# Mutating a nanobody against a Vibrio YqcC-like protein

An aspartate stands between an isoleucine and a leucine on a helical face of the YqcC-like domain-containing protein from Vibrio. That face is the site for our binder, a 122-residue nanobody. The structures here are computed, not measured, so every effect on binding is a prediction.

Target sequence: MTNIVRLKQKLIDLELMLREKELWQPVSPANEALASTEPFAIDTLLPQEWLQWIFIPRMLTLIAHGQPMPCGFAITPYFAEIWGQESDKQALLALIQEIDEVCQ

Starting nanobody: QVQLVESGGGLVQAGGSLRLSCAASGRISSIFRMGWFRQAPGKERDIVAAILWSSGRTYYADSVKGRFTISRDNAKNTVYLQMNSLKPEDTAVYYCNARVIGPGGKFLRSSWGQGTQVTVSS

Modelled complex:
Amino acid sequence: MTNIVRLKQKLIDLELMLREKELWQPVSPANEALASTEPFAIDTLLPQEWLQWIFIPRMLTLIAHGQPMPCGFAITPYFAEIWGQESDKQALLALIQEIDEVCQ
Amino acid sequence: QVQLVESGGGLVQAGGSLRLSCAASGRISSIFRMGWFRQAPGKERDIVAAILWSSGRTYYADSVKGRFTISRDNAKNTVYLQMNSLKPEDTAVYYCNARVIGPGGKFLRSSWGQGTQVTVSS
């Protein structure tokens, strides 16, 4: 499998894990929150909201339109900082690490 | 370690139905989710459907929504893909896949079946 196909699989697994852990929301945050210019929308979104409403849709859109994958980004440091001590988040962290590794 | 054995492929006319089976054995309690992937000639292997092992929540690729159903029989450790309203574009080798969480919450390498051929004739 190419890196694009591997990334797609991992993004689907990320959505599934967020749903399994009841972190997936049925209603979108306000447009103002989604329009944050801060890294990870840290001023307006919870970490799982940034994943659900910003990161996953952006990556799936790039894949669907045949866009070059953004390379050189790393999201693991942010999530390791906020979830590193939470035992129920360790599988999420592992999946986020896998996503970073595909894009390296 | 999880072993996967697919069955149920074959030749079917367009509009027909097939049911694929994937029997899992080994460390099945560590499975996060099972999935079906397919690979048509000259194309890459891509996801068709997935089911979370514990909750039964499902995912479907857009191209199969409403036609395919993934399900699980807990007693048999078997996952099924019911494929209805089949089209020639569904022709592919179908692979069962398992994502497994090992000790310490780390994902292990995915387990793959050997694949089963599905051919849909017009």

Numbering runs sequentially along each chain, not by an antibody scheme. The aspartate is the target's D13, which starts out in salt bridges with the binder's R33 and R99. The binder's F32 and L52 lie against the target's L16, while framework residues reach along the helix toward the target's N-terminus. Each trial mutates the parent, meaning the best nanobody so far.

## Trial 1: Y59->D

What is the verdict on Y59->D in CDR2?

Result: Predicted to be beneficial, so it becomes the parent. The tyrosine rests on the target's I12, whereas the aspartate sits near the like-charged E15. Elsewhere, the binder's R33, R99 and I101 gain packing, while S55 loses a hydrogen bond and F107 loses packing. These contacts do not clearly explain the gain.

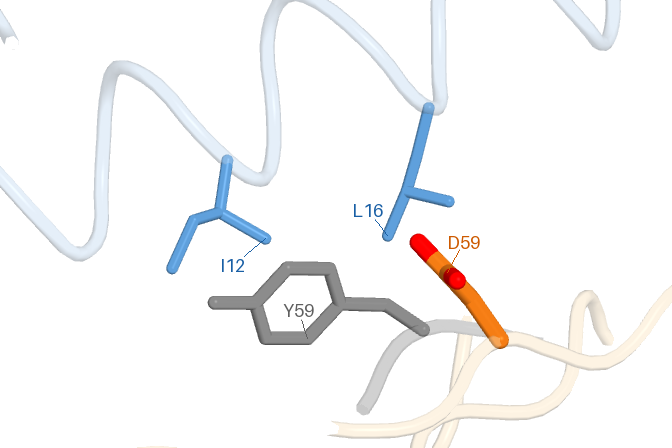
Y59->D near target I12 and L16, with the old side chain gray, the new one orange and target residues blue. Each close-up shows one of several predicted models, with close polar atoms joined by dashes; the description keeps to bonds found in a majority of the models.

## Trial 2: N97->L

Is the nanobody a worse binder than its parent after N97->L in CDR3?

Result: Yes, it is predicted to bind far worse. The model no longer places it reliably. N97 has no steady target contact, so it may support the binder's own loop shape.

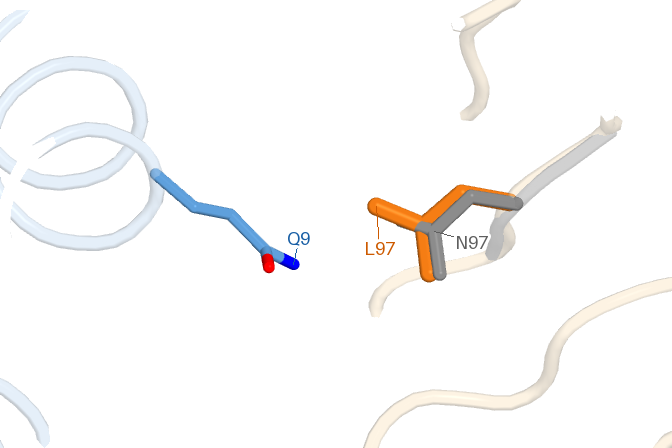
N97->L overlaid on the parent's pose, near target Q9.

## Trial 3: F107->W

Is F107->W in CDR3 an improvement or a regression?

Result: Neither; predicted binding is on par, and the parent stays. Both rings only graze the target's A94, suggesting room for the larger one but little immediate reward.

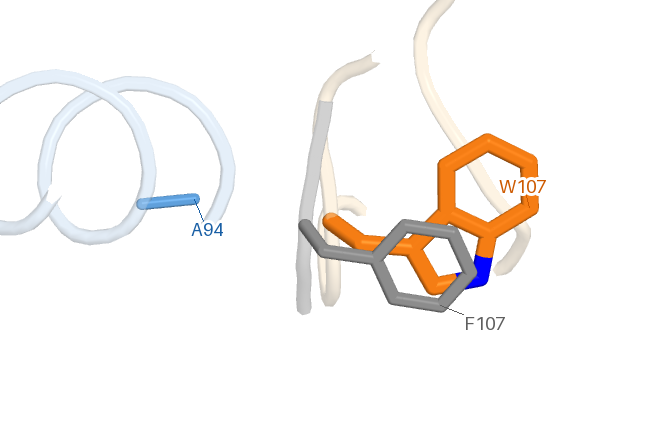
F107->W beside target A94.

## Trial 4: S54->G and D59->S

Could S54->G and D59->S, both in CDR2, weaken the interaction?

Result: Yes, the prediction is much weaker. In the parent, S54 brushes the target's E20 and D59 lies near its E15. Despite removing that like charge, the variant finds no dependable pose. Glycine may loosen the loop, but neither mutation is tested alone.

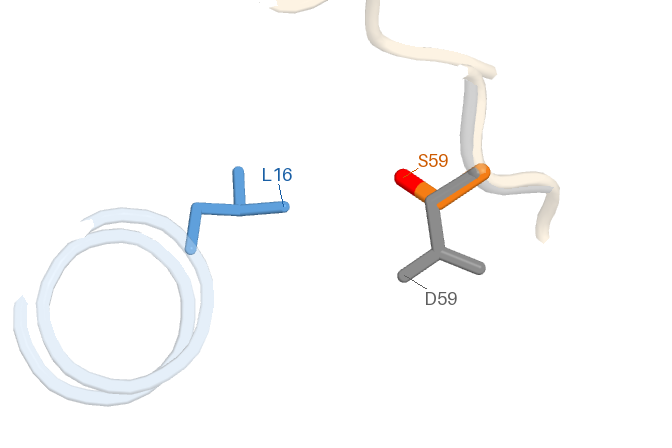
D59->S overlaid on the parent's pose, near target L16.

## Trial 5: D59->I, G105->N and F107->W

What is the verdict on D59->I in CDR2 with G105->N and F107->W in CDR3?

Result: Strongly detrimental in the prediction. The binding pose becomes uncertain. The parent's G105 makes a backbone-to-backbone hydrogen bond with the target's A91, a close approach that an added side chain might obstruct.

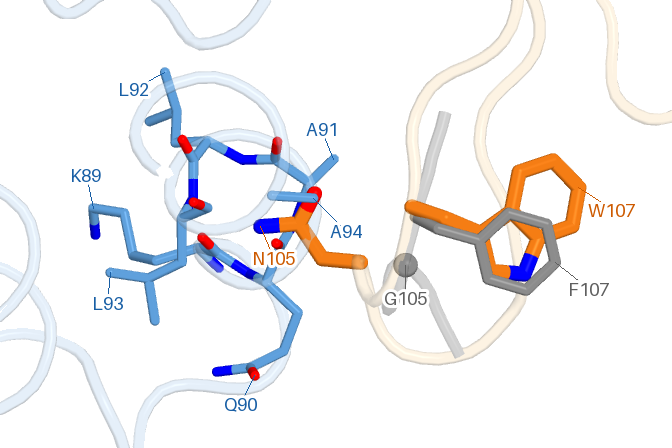
G105->N and F107->W overlaid on the parent's pose, beside target K89 through A94.

## Trial 6: R57->S, D59->I and F107->W

Does the nanobody bind worse after R57->S and D59->I in CDR2 with F107->W in CDR3?

Result: No, it is predicted to bind better, and all three carry forward. R57 lies against the target's R19, positive beside positive, whereas serine just skims L16 and R19. Isoleucine replaces the acid near the target's E15 and packs on I12, E15 and L16. W107 still grazes the target's A94.

Removing two repulsions while covering a hydrophobic patch plausibly helps, though neither CDR2 mutation is isolated. Trial 5 shares two of these mutations, which casts suspicion there on G105->N or on keeping R57.

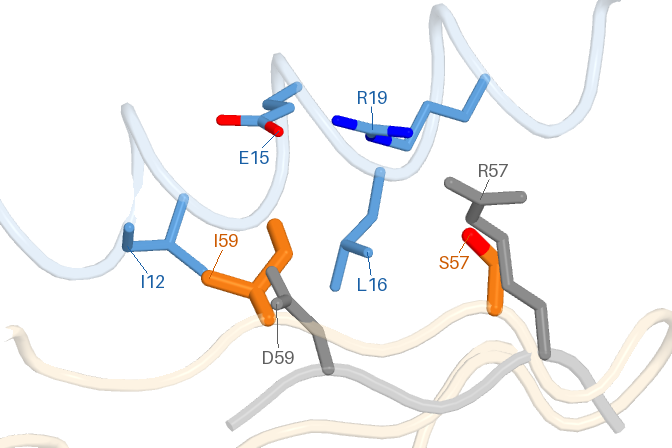
D59->I and R57->S with target I12, E15, L16 and R19.

## Trial 7: F32->H, A50->L and S57->K

Do F32->H in CDR1 with A50->L and S57->K in CDR2 make an improvement or a regression?

Result: A large predicted regression. No convincing pose emerges. F32 covers the target's L16, M17 and E20, and histidine is more polar. Leucine could crowd the spot where A50 brushes the target's L16, and lysine restores a positive charge near its R19. Any of these could contribute.

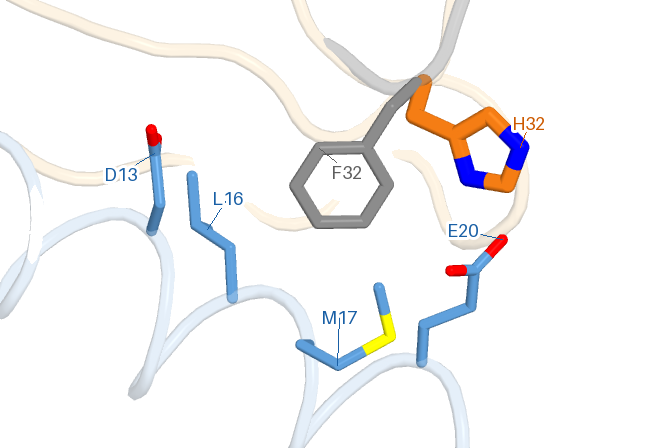
F32->H overlaid on the parent's pose, with target D13, L16, M17 and E20.

## Trial 8: F32->Y

Could F32->Y in CDR1 weaken the interaction?

Result: Yes, it likely weakens it greatly, according to the model. Tyrosine keeps the packing on the target's M17 but loses L16 and E20. The fit seems too exact for even an added hydroxyl.

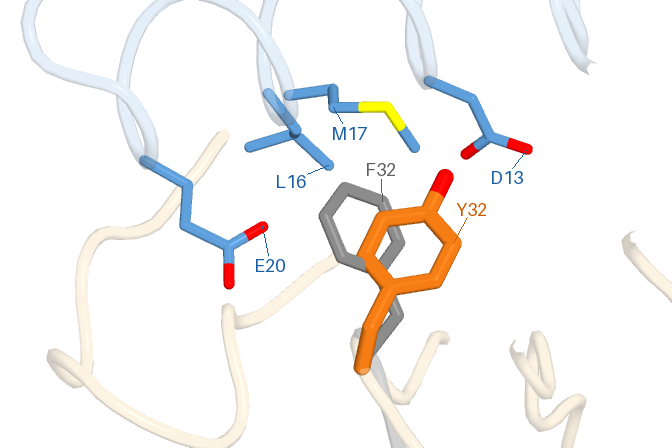
F32->Y with target D13, L16, M17 and E20.

## Trial 9: F32->Q

What is the verdict on F32->Q in CDR1?

Result: Predicted to be severely detrimental. The model cannot settle on a pose. A flexible, polar amide is probably a poor substitute for a flat ring over the target's L16 and M17.

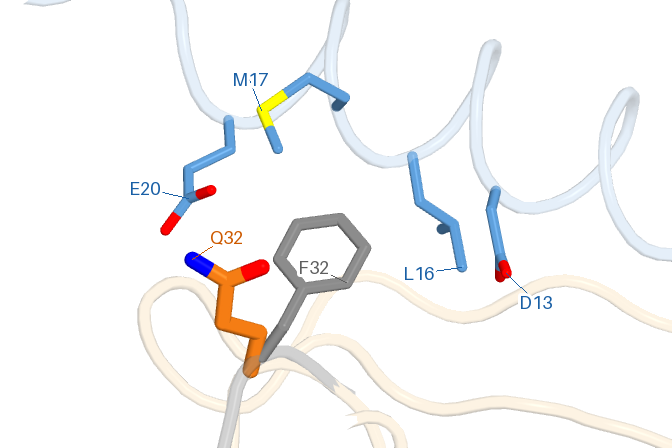
F32->Q overlaid on the parent's pose, with target D13, L16, M17 and E20.

## Trial 10: L52->Y and I59->F

Is the nanobody a worse binder after L52->Y and I59->F in CDR2?

Result: Yes, far worse by prediction. L52 and I59 both meet the target's L16, with E20 on one side and I12 and E15 on the other. Two aromatic rings may overfill this space, and the pose becomes unreliable.

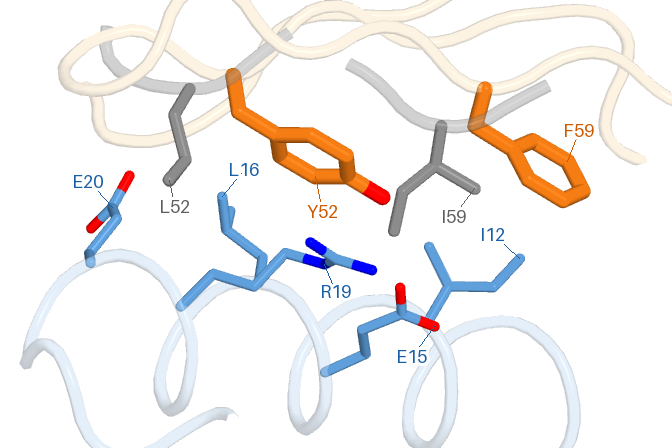
L52->Y and I59->F with target I12, E15, L16, R19 and E20.

## Trial 11: I28->T and V100->P

Do I28->T in CDR1 and V100->P in CDR3 make an improvement or a regression?

Result: A predicted improvement, and both join the parent. Neither position holds a steady target contact before or after. The binder's W112 gains packing on the target's Q9, while its E44 and S54 each lose a hydrogen bond and I101 eases off the target's A91. Proline may stiffen CDR3 and threonine may suit solvent better, but the contacts leave the gain unexplained.

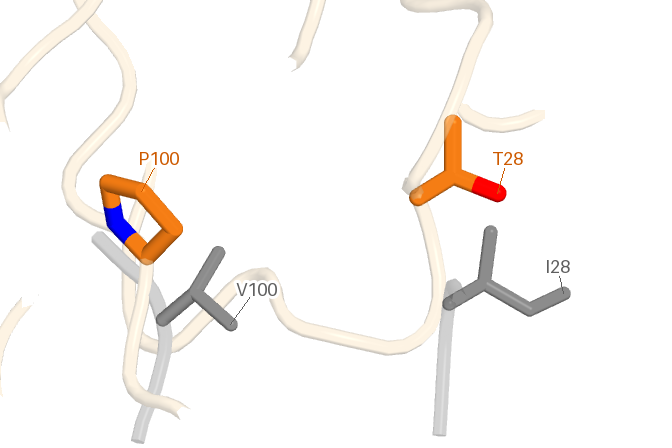
I28->T and V100->P, with no target residue close enough to be drawn.

## Trial 12: F32->V, L52->H and S54->H

Could F32->V in CDR1 with L52->H and S54->H in CDR2 weaken the interaction?

Result: Yes, a steep decline is predicted. The variant lacks a credible pose. F32 and L52 both cover the target's L16, so shrinking one and making the other polar probably strips that cover. Histidine also adds bulk where S54 skims the target's E20.

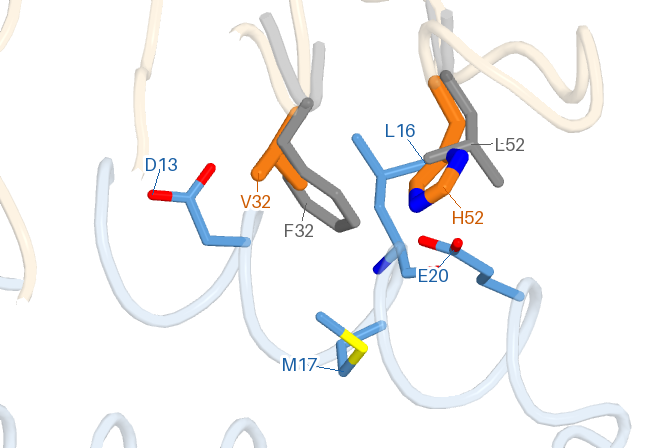
F32->V and L52->H overlaid on the parent's pose, with target D13, L16, M17 and E20.

## Trial 13: F32->L

What is the verdict on F32->L in CDR1?

Result: Highly detrimental to predicted binding. Leucine is hydrophobic too, yet the model loses its hold on the pose. Spanning the target's L16, M17 and E20 seems to take phenylalanine's shape as well as its greasiness.

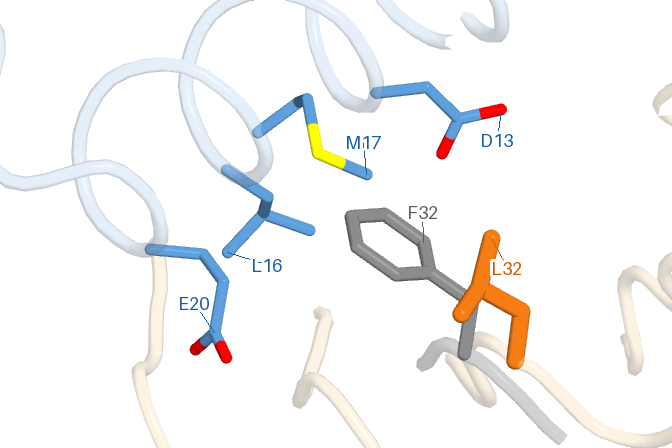
F32->L with target D13, L16, M17 and E20.

## Trial 14: L52->F, N97->S and G105->R

Does the nanobody bind worse after L52->F in CDR2 with N97->S and G105->R in CDR3?

Result: Yes, it is expected to bind far worse. Its placement is unresolved. In the parent, L52 packs on the target's L16 and E20, N97 brushes Q9, and G105 skims A91 and A94. Added bulk at 52 or 105 could clash, and serine might alter the loop, but their effects cannot be separated.

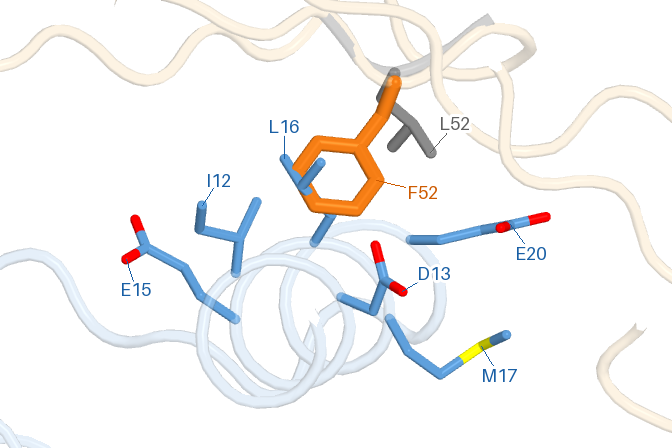
L52->F overlaid on the parent's pose, with target I12, D13, E15, L16, M17 and E20.

## Trial 15: I101->V

Is I101->V in CDR3 an improvement or a regression?

Result: A major regression in the model. Isoleucine lightly touches the target's M17 and A91, while valine, one carbon shorter, reaches only A91. The binder's R99 also loses packing on the target's D13, and W112 on Q9. The drop is large for such light contacts, so I101 may help seat the loop.

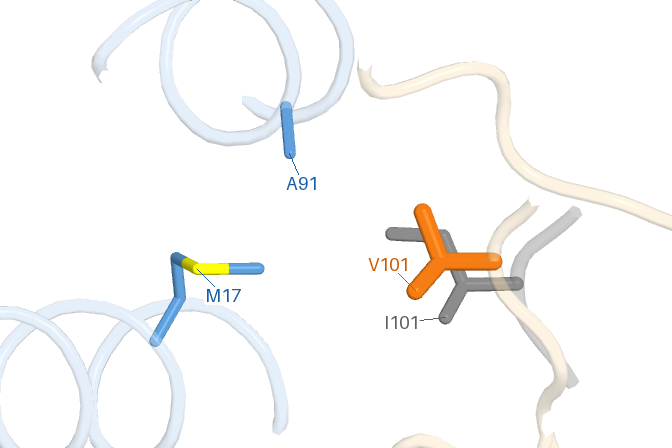
I101->V with target M17 and A91.

## Trial 16: L52->F, R99->W and S110->V

Could L52->F in CDR2 with R99->W and S110->V in CDR3 weaken the interaction?

Result: Yes, predicted binding falls sharply. No trustworthy pose remains. R99, though near the target's positive K10, forms salt bridges with D13 and E98 that tryptophan cannot make. Phenylalanine at 52, against the target's L16, and valine where S110 brushes Q9 may share the blame.

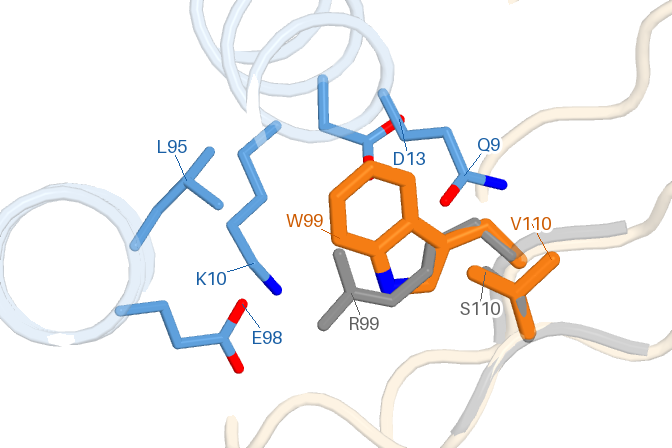
R99->W and S110->V overlaid on the parent's pose, with target Q9, K10, D13, L95 and E98.

## Trial 17: R33->Y, I59->T and R99->E

What is the verdict on R33->Y in CDR1, I59->T in CDR2 and R99->E in CDR3?

Result: Predicted to be very detrimental. The model offers no firm pose. Both arginines that pair with the target's D13 are gone, and glutamate would probably repel D13 and E98. Threonine also offers less hydrophobic surface to the target's I12 and L16.

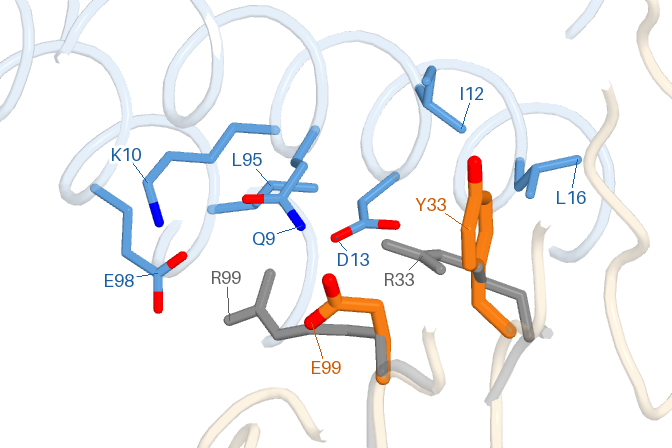
R99->E and R33->Y overlaid on the parent's pose, with target Q9, K10, I12, D13, L16, L95 and E98.

## Trial 18: F32->N and S54->R

Is the nanobody a worse binder after F32->N in CDR1 and S54->R in CDR2?

Result: Yes, its computed binding is far worse. Arginine could in principle pair with the target's E20, which S54 brushes, but no stable placement appears. Losing the F32 ring over the target's L16 and M17 may be enough, judging by the single mutations there.

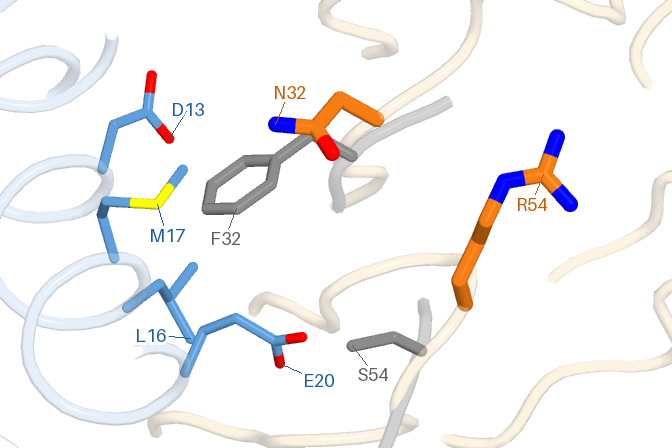
F32->N and S54->R overlaid on the parent's pose, with target D13, L16, M17 and E20.

## Trial 19: R33->S

Is R33->S in CDR1 an improvement or a regression?

Result: A large predicted regression. Arginine forms a salt bridge with the target's D13 and packs on L16, while serine scarcely reaches either. The binder's W107 gains packing on D13 and W112 loses it on Q9. This position appears to need arginine's charge, its reach, or both.

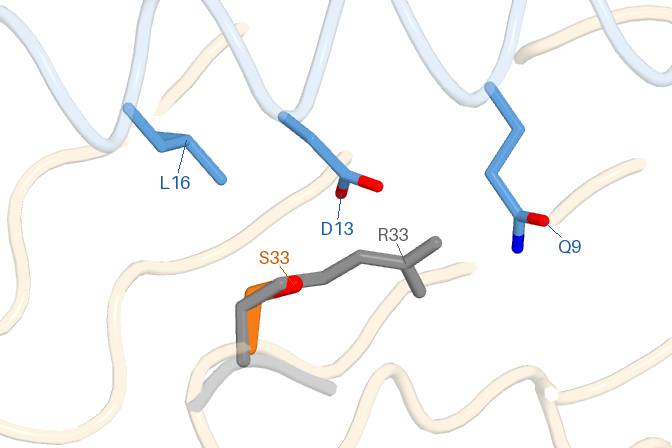
R33->S with target Q9, D13 and L16.

## What this target wants

The best design comes from trial 11 and carries I28->T, R57->S, Y59->I, V100->P and F107->W. It is predicted to bind far better than the start, with a confidently modeled interface.

Final nanobody: QVQLVESGGGLVQAGGSLRLSCAASGRTSSIFRMGWFRQAPGKERDIVAAILWSSGSTIYADSVKGRFTISRDNAKNTVYLQMNSLKPEDTAVYYCNARPIGPGGKWLRSSWGQGTQVTVSS

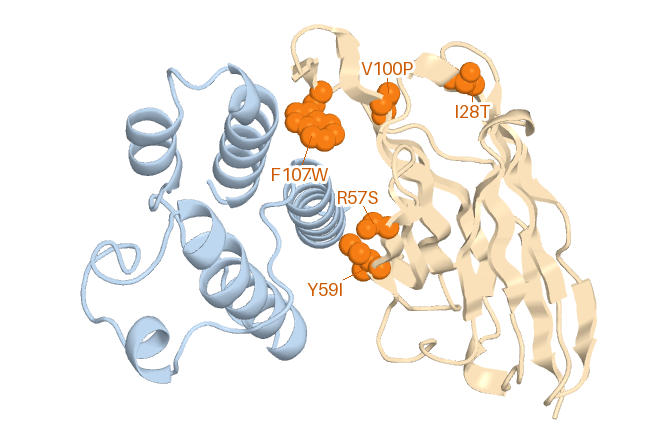
The final complex, with the target pale blue, the binder pale orange and side chains that differ from the start as orange spheres.

The predictions favor positive charge at the target's D13, supplied by the binder's R33 and by R99, which also reaches E98. Beside it, they favor closely fitted hydrophobic cover: F32 over the target's L16 and M17, L52 over L16 and E20, and I59 over I12 and L16. A small, neutral residue at binder position 57 appears to suit the neighboring target R19.

In CDR3, the favored design keeps N97, I101 and G105. Its W107 ends up against the target's M17, A94 and L95, with a hydrogen bond to the A91 backbone, although that mutation alone is neutral in the model. The framework, never mutated here, adds the binder's D46 paired with target K8, E44 hydrogen-bonded to T2, I47 on I12, F37 on Q9, and W112 on M1 and Q9.

The predictions argue most directly against replacing F32, even with tyrosine or leucine, shortening R33 or I101, or putting leucine at 97. Aromatic rings at 52, side chains at 105 and the loss of R99 also look risky, though these appear only in combination with other mutations.